Student: What is the starting design, and how does it sit on its target?

The target, a DksA C4-type domain-containing protein: MMSELEQLKEDICMKSFGRSRNLALAAGQCVKCGTYDLDFRDEPSQREYKLTVWCQSCQDDFFGLGSDGEIAWEEDED

The starting antibody Fv: VH: QVQLQQSDAELVKPGASVKISCKASGYTFTDYGMHWAKQKPEQGLEWIGYILPEVGFAKYNEKFKGKATLTADKSSSTAYMQLNSLTSEDSAVYFCKRPDTYHWGQGTTLTVSS VL: DIQMTQSPASLSVSVGETVTITCRASENIGSFLAWYQQKQGKSPQLLVYAISKLKDGVPSRFSGSGSGTQYSLKINSLQSEDFGSYYCQHLSFLSLTFGGGTRLEIK

In silico complex, binder last:
Amino acid sequence: MMSELEQLKEDICMKSFGRSRNLALAAGQCVKCGTYDLDFRDEPSQREYKLTVWCQSCQDDFFGLGSDGEIAWEEDED
Amino acid sequence: QVQLQQSDAELVKPGASVKISCKASGYTFTDYGMHWAKQKPEQGLEWIGYILPEVGFAKYNEKFKGKATLTADKSSSTAYMQLNSLTSEDSAVYFCKRPDTYHWGQGTTLTVSS
Amino acid sequence: DIQMTQSPASLSVSVGETVTITCRASENIGSFLAWYQQKQGKSPQLLVYAISKLKDGVPSRFSGSGSGTQYSLKINSLQSEDFGSYYCQHLSFLSLTFGGGTRLEIK
Repeated sequence: MMSELEQLKEDICMKSFGRSRNLALAAGQCVKCGTYDLDFRDEPSQREYKLTVWCQSCQDDFFGLGSDGEIAWEEDED
Repeated sequence: QVQLQQSDAELVKPGASVKISCKASGYTFTDYGMHWAKQKPEQGLEWIGYILPEVGFAKYNEKFKGKATLTADKSSSTAYMQLNSLTSEDSAVYFCKRPDTYHWGQGTTLTVSS
Repeated sequence: DIQMTQSPASLSVSVGETVTITCRASENIGSFLAWYQQKQGKSPQLLVYAISKLKDGVPSRFSGSGSGTQYSLKINSLQSEDFGSYYCQHLSFLSLTFGGGTRLEIK
């Protein structure tokens, strides 16, 4: 069936990050920052990677999940 | 920095339609999805759906299919939600939200009054 | 899709009491859990993110805990400004799921 949403995700990643989502996923790479360091903290983070193709660090930055507790973007964005 | 500014409160009659806006600033609008939620007075939050602004793809909670239509205008960094065939059950506060933990719109109160 | 079940739906308590609000997720959600406080007529405001981390400015009488599918928000020694509604939320890029909420009222 439908890879329509998957193609749209590919288009967004190419536009926003300059990197193919499909190739990054196949290579075990973060589509956002380009790292090949894909050590995930837990299964939910691995699940989110399959959705966004973001490494743990990029997920942490966006969702405010960092184990160090660094949320600088939140304070700057207020 | 990041702000989601929603349109003003609406008072409308049953059967009408309304279009609520959510203007984003402080980030690249097309990089992230925009979600919408409904909250009736003294009730919980219900997820309505999301839109991916770069590509215009929207997905809806089954409960809101046919009721809500989500669109986005990339040039103005604005997401829209249209609600059709309004009834008193649609009276609520409606929020836009990025999928992160922090950024919510301020809410738009819709009152459907006969 | 992940479902969030929050309890209790409401509480009537006195200033100085301690309360615990719970959320159960239908699947393991790890650290993708936040808690919000909502005052009447306002947007929800972030209290706790990543299970147990307090947003800056949130008093230490609030604490979050949990893992897997079971999560709790605890409020020690309630103050008058703590009355209102509380929501847990599971977060994902393409999915937002809220608990049903807990209305905390003065007794």

Tutor: All structures and binding outcomes here are computed predictions, not measurements. H: and L: mark the antibody's heavy and light chains, each numbered sequentially, and target residues have no prefix.

The Fv covers a largely helical surface. H:Leu52, H:Val55 and H:Phe57 meet a hydrophobic strip of Leu5, Leu8 and Ile12, beside a salt bridge from H:Glu54 to Lys15. CDR-H3 and CDR-L3 gather around Phe62 and Phe63, and CDR-L3 also hydrogen-bonds to Glu48.

Student: What does L:K53Y/L:L94Y do?

Tutor: It comes out far ahead in the prediction and becomes the best design so far. L:Tyr53 gives up lysine's hydrogen bonds to the Gly66 and Ser67 backbone and only grazes the target. L:Tyr94 keeps leucine's contact with Leu51 and also reaches Lys9, while H:Tyr32 gains a hydrogen bond to Lys32. The added reach may help, but this mutant cannot separate the swaps.

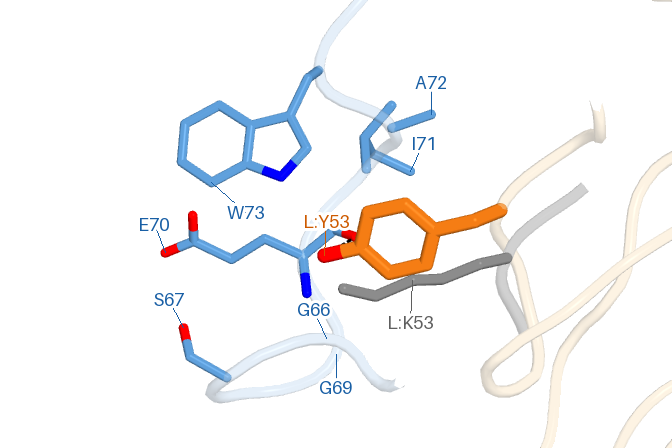
L:K53Y near Gly66, Ser67 and Gly69, with the old side chain gray, the new one orange and target residues blue. These views use one predicted model apiece and draw its polar contacts as dashes; the text goes by what most predictions agree on, which may be fewer bonds.

Student: And adding L:N28W/L:Y53K to that?

Tutor: The modelled interaction gets stronger, so both swaps are kept. L:Trp28 retains the Pro44 contact and the backbone hydrogen bond to Arg47, and its broad ring also meets Asp42. The restored L:Lys53 rests against Gly69 without recovering its original hydrogen bonds. Either swap could contribute.

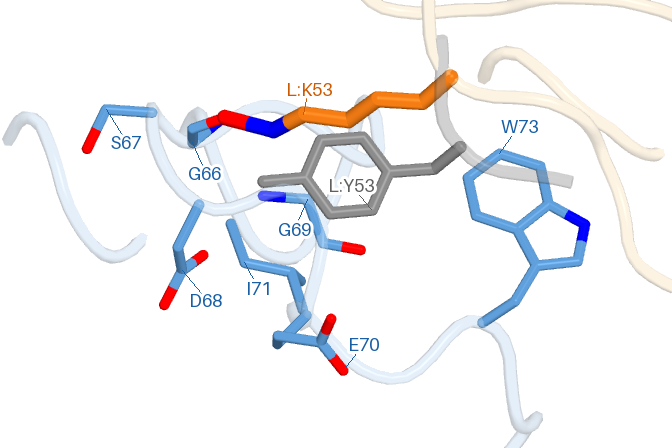
L:Y53K beside the target stretch from Gly66 to Ile71.

Student: What about H:D100V?

Tutor: It falls far behind in the prediction. H:Asp100 lies against Phe62, whereas the valine mutant has no reliable placement. A side chain branched close to the backbone may disturb this short loop, though no contacts are available to confirm that.

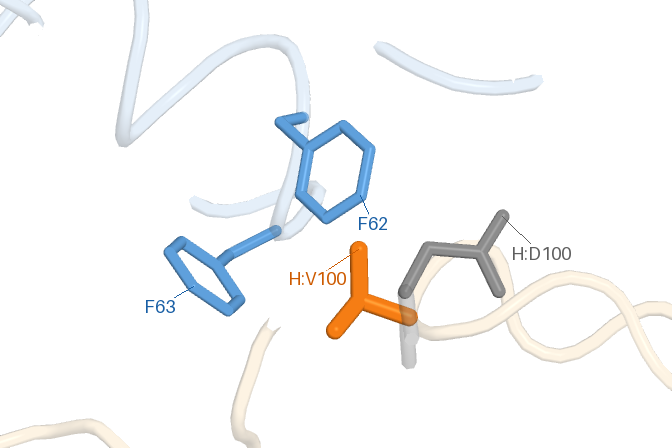
H:D100V beside Phe62 and Phe63.

Student: How does L:Y94A fare?

Tutor: The modelled interaction gets much weaker, so L:Tyr94 stays. Alanine loses Lys9 and only brushes Leu51, and H:Thr101 loses its hold on Phe63. This suggests that a large side chain spanning Lys9 and Leu51 helps seat the wider interface.

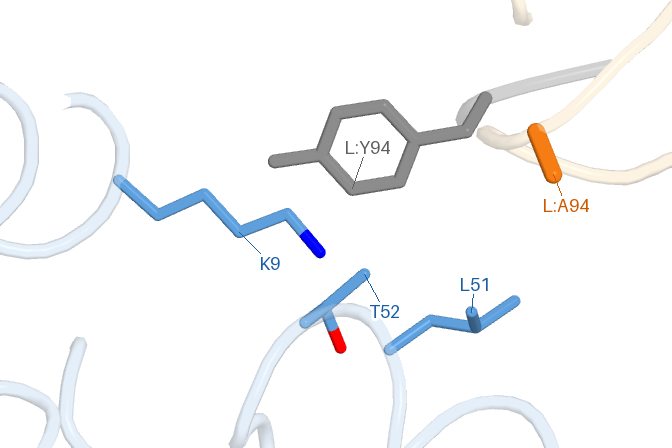
L:Y94A with Lys9, Leu51 and Thr52.

Student: What happens with H:T101R?

Tutor: This mutant comes out far behind in the prediction. H:Arg101 touches Phe63 and Gly64 but lacks threonine's hydrogen bond to the Phe63 backbone. A short polar side chain probably suits that spacing better than a long, charged one.

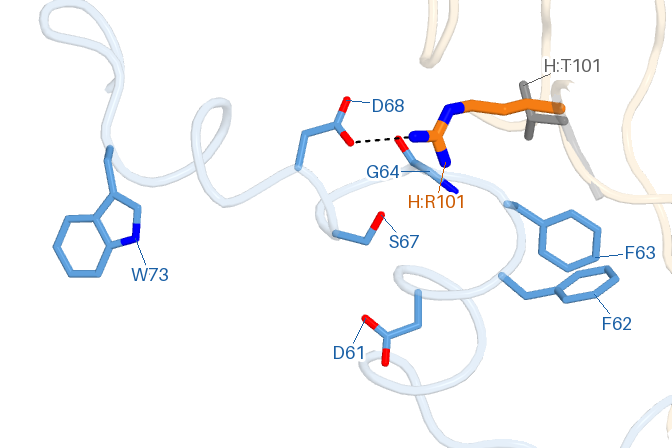
H:T101R near Phe62, Phe63 and Gly64.

Student: And L:S92R?

Tutor: The prediction puts it far behind. L:Ser92 hydrogen-bonds to Glu48, and with arginine the complex has no dependable arrangement. Opposite charges might seem a natural match, but there may be room here only for a small partner.

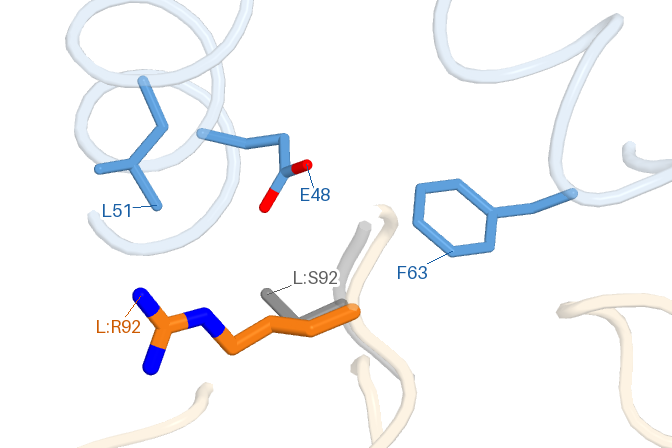
L:S92R with Glu48, Leu51 and Phe63.

Student: What does L:F93Y change?

Tutor: It comes out ahead in the prediction and is now the best design so far. Like phenylalanine, L:Tyr93 nestles against Thr52, Trp54 and Phe62 while its backbone hydrogen-bonds to Glu48. The aromatic fit is preserved, but these unchanged contacts don't explain why the added hydroxyl helps.

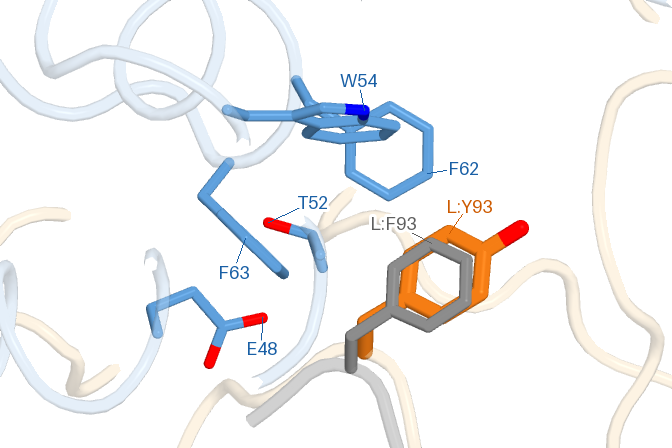
L:F93Y among Glu48, Thr52, Trp54 and Phe62.

Student: How does H:D100T/L:Y94H compare with that design?

Tutor: The modelled interaction is much weaker. The swaps alter residues that meet Phe62, Lys9 and Leu51, and no trustworthy pose emerges. Threonine branches like valine, and histidine is shorter than tyrosine, so either or both could be responsible.

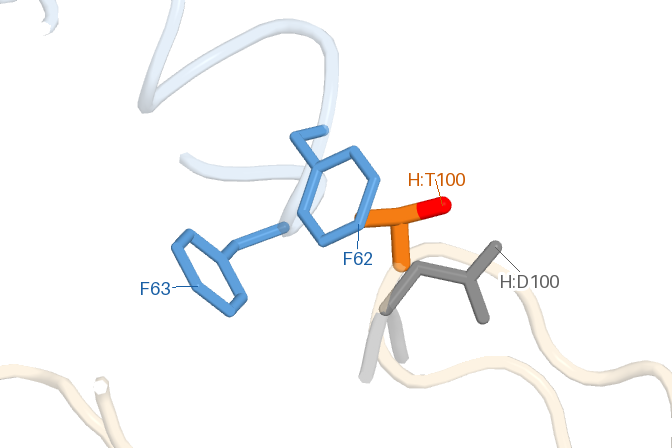
H:D100T near Phe62 and Phe63, with the mutant laid onto the earlier design's pose.

Student: What about L:Y93R?

Tutor: It lands far behind in the prediction. The ring lying against Thr52, Trp54 and Phe62 is gone, and the mutant's placement is uncertain. Flexible, charged arginine is probably a poor substitute in this aromatic cluster.

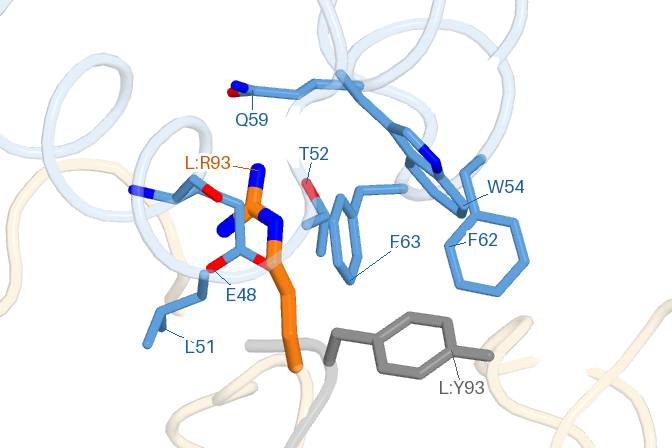
L:Y93R overlaid on the earlier design's pose, near Thr52, Trp54 and Phe62.

Student: And L:F32I?

Tutor: The modelled interaction weakens sharply. L:Phe32 spans Pro44, Ser45, Glu48, Phe63 and Leu65, while isoleucine retains only Phe63 and Leu65. The hydrogen bond from L:Ser92 to Glu48 also disappears. Being hydrophobic seems insufficient without the ring's breadth.

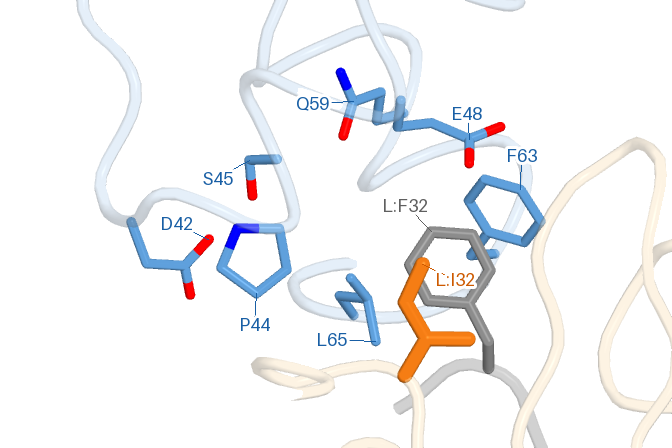
L:F32I with Pro44, Ser45, Glu48, Phe63 and Leu65.

Student: What comes of H:P99N?

Tutor: In the prediction, it drops far behind. Asparagine still touches Phe62, but the pose shifts, breaking the hydrogen bonds from H:Asp31 to Ser16 and from H:Tyr32 to Lys32. Proline restricts the backbone, so it may hold a loop shape that positions these other contacts.

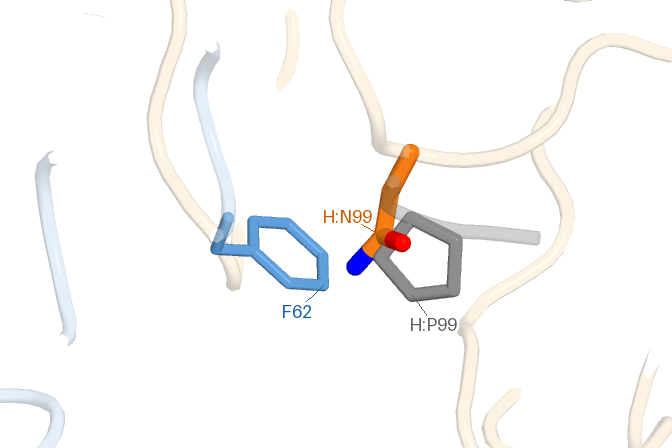
H:P99N beside Phe62.

Student: How about H:F57T/L:Y93F?

Tutor: That pair makes the modelled interaction much weaker. H:Thr57 keeps Leu8 but loses Leu5, and H:Val55 parts from Ile12. L:Phe93 keeps tyrosine's contacts, though it reverses an earlier gain. Poorer coverage of the hydrophobic strip plausibly adds to that cost.

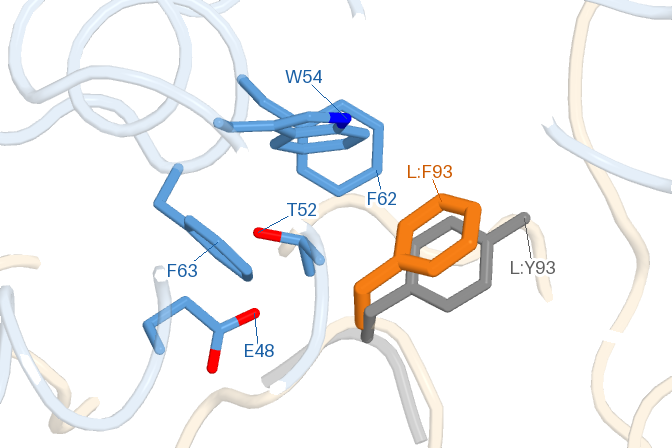
L:Y93F with Glu48, Thr52, Trp54 and Phe62.

Student: What does H:P99N/L:S31G give?

Tutor: It comes out far behind in the prediction. L:Ser31 only skims Arg41, Asp42 and Leu65, and glycine still skims Asp42 and Leu65. The pose shifts and the same heavy-chain hydrogen bonds vanish as with H:P99N alone, so losing proline probably accounts for the result.

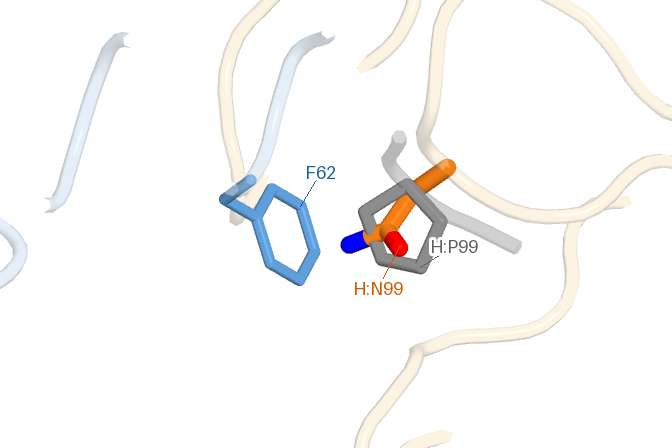
The H:P99N swap of this mutant, next to Phe62.

Student: And L:F32S/L:S92R?

Tutor: The modelled interaction gets far weaker. The Fv adopts a different pose, where L:Ser32 hydrogen-bonds to Glu70 instead of covering phenylalanine's patch. L:Arg92 loses serine's bond to Glu48 and finds no consistent partner. The new hydrogen bonds apparently cannot replace the original fit.

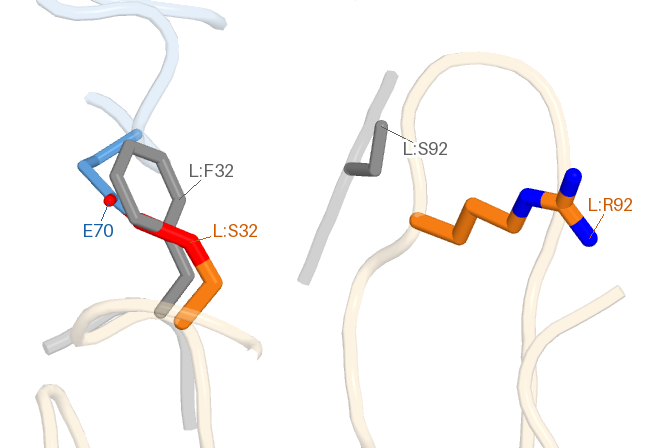
L:F32S/L:S92R with Glu70, the old binder laid onto the new pose.

Student: What happens with H:T101Y/L:L91F?

Tutor: It trails far behind in the prediction. H:Thr101 and L:Leu91 both sit against Phe63, with threonine also bonding to its backbone, but the mutant cannot be placed reliably. Larger rings may crowd this spot, although neither swap is tested alone.

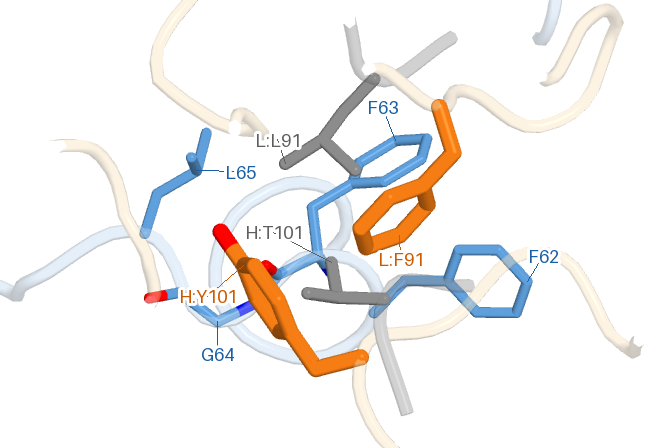
H:T101Y/L:L91F superimposed on the earlier design's pose, near Phe62, Phe63, Gly64 and Leu65.

Student: Which design is best overall?

Tutor: The one carrying L:N28W/L:F93Y/L:L94Y, with L:Lys53 restored and the heavy chain unchanged. It comes out far ahead of the start in the prediction, with a confidently modelled interface.

Its sequence: VH: QVQLQQSDAELVKPGASVKISCKASGYTFTDYGMHWAKQKPEQGLEWIGYILPEVGFAKYNEKFKGKATLTADKSSSTAYMQLNSLTSEDSAVYFCKRPDTYHWGQGTTLTVSS VL: DIQMTQSPASLSVSVGETVTITCRASEWIGSFLAWYQQKQGKSPQLLVYAISKLKDGVPSRFSGSGSGTQYSLKINSLQSEDFGSYYCQHLSYYSLTFGGGTRLEIK

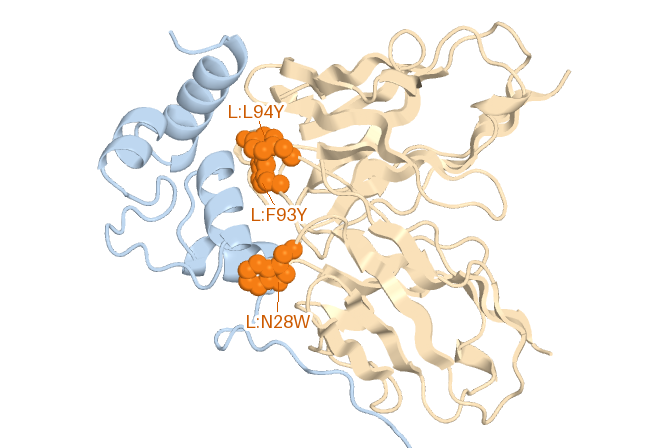
The whole final complex, with the target pale blue, the binder pale orange and side chains that differ from the start as orange spheres.

Student: So what does this target want from a binder?

Tutor: The predictions favor broad aromatic side chains on the light chain: L:Phe32 between Pro44 and Phe63, L:Tyr93 against Trp54 and Phe62, and L:Tyr94 across Lys9 and Leu51. L:Trp28 near Pro44 and H:Phe57 on the hydrophobic strip fit that pattern, though their evidence comes from paired swaps.

They also favor compact residues around Glu48, Phe62 and Phe63: L:Ser92 and H:Thr101 for hydrogen bonds, and H:Pro99 and H:Asp100, perhaps for loop shape. They disfavor trimming the aromatic contacts, putting valine in place of H:Asp100, enlarging H:Thr101 and L:Leu91 together, and replacing H:Thr101, L:Ser92 or L:Tyr93 with arginine, even though the target is acidic overall.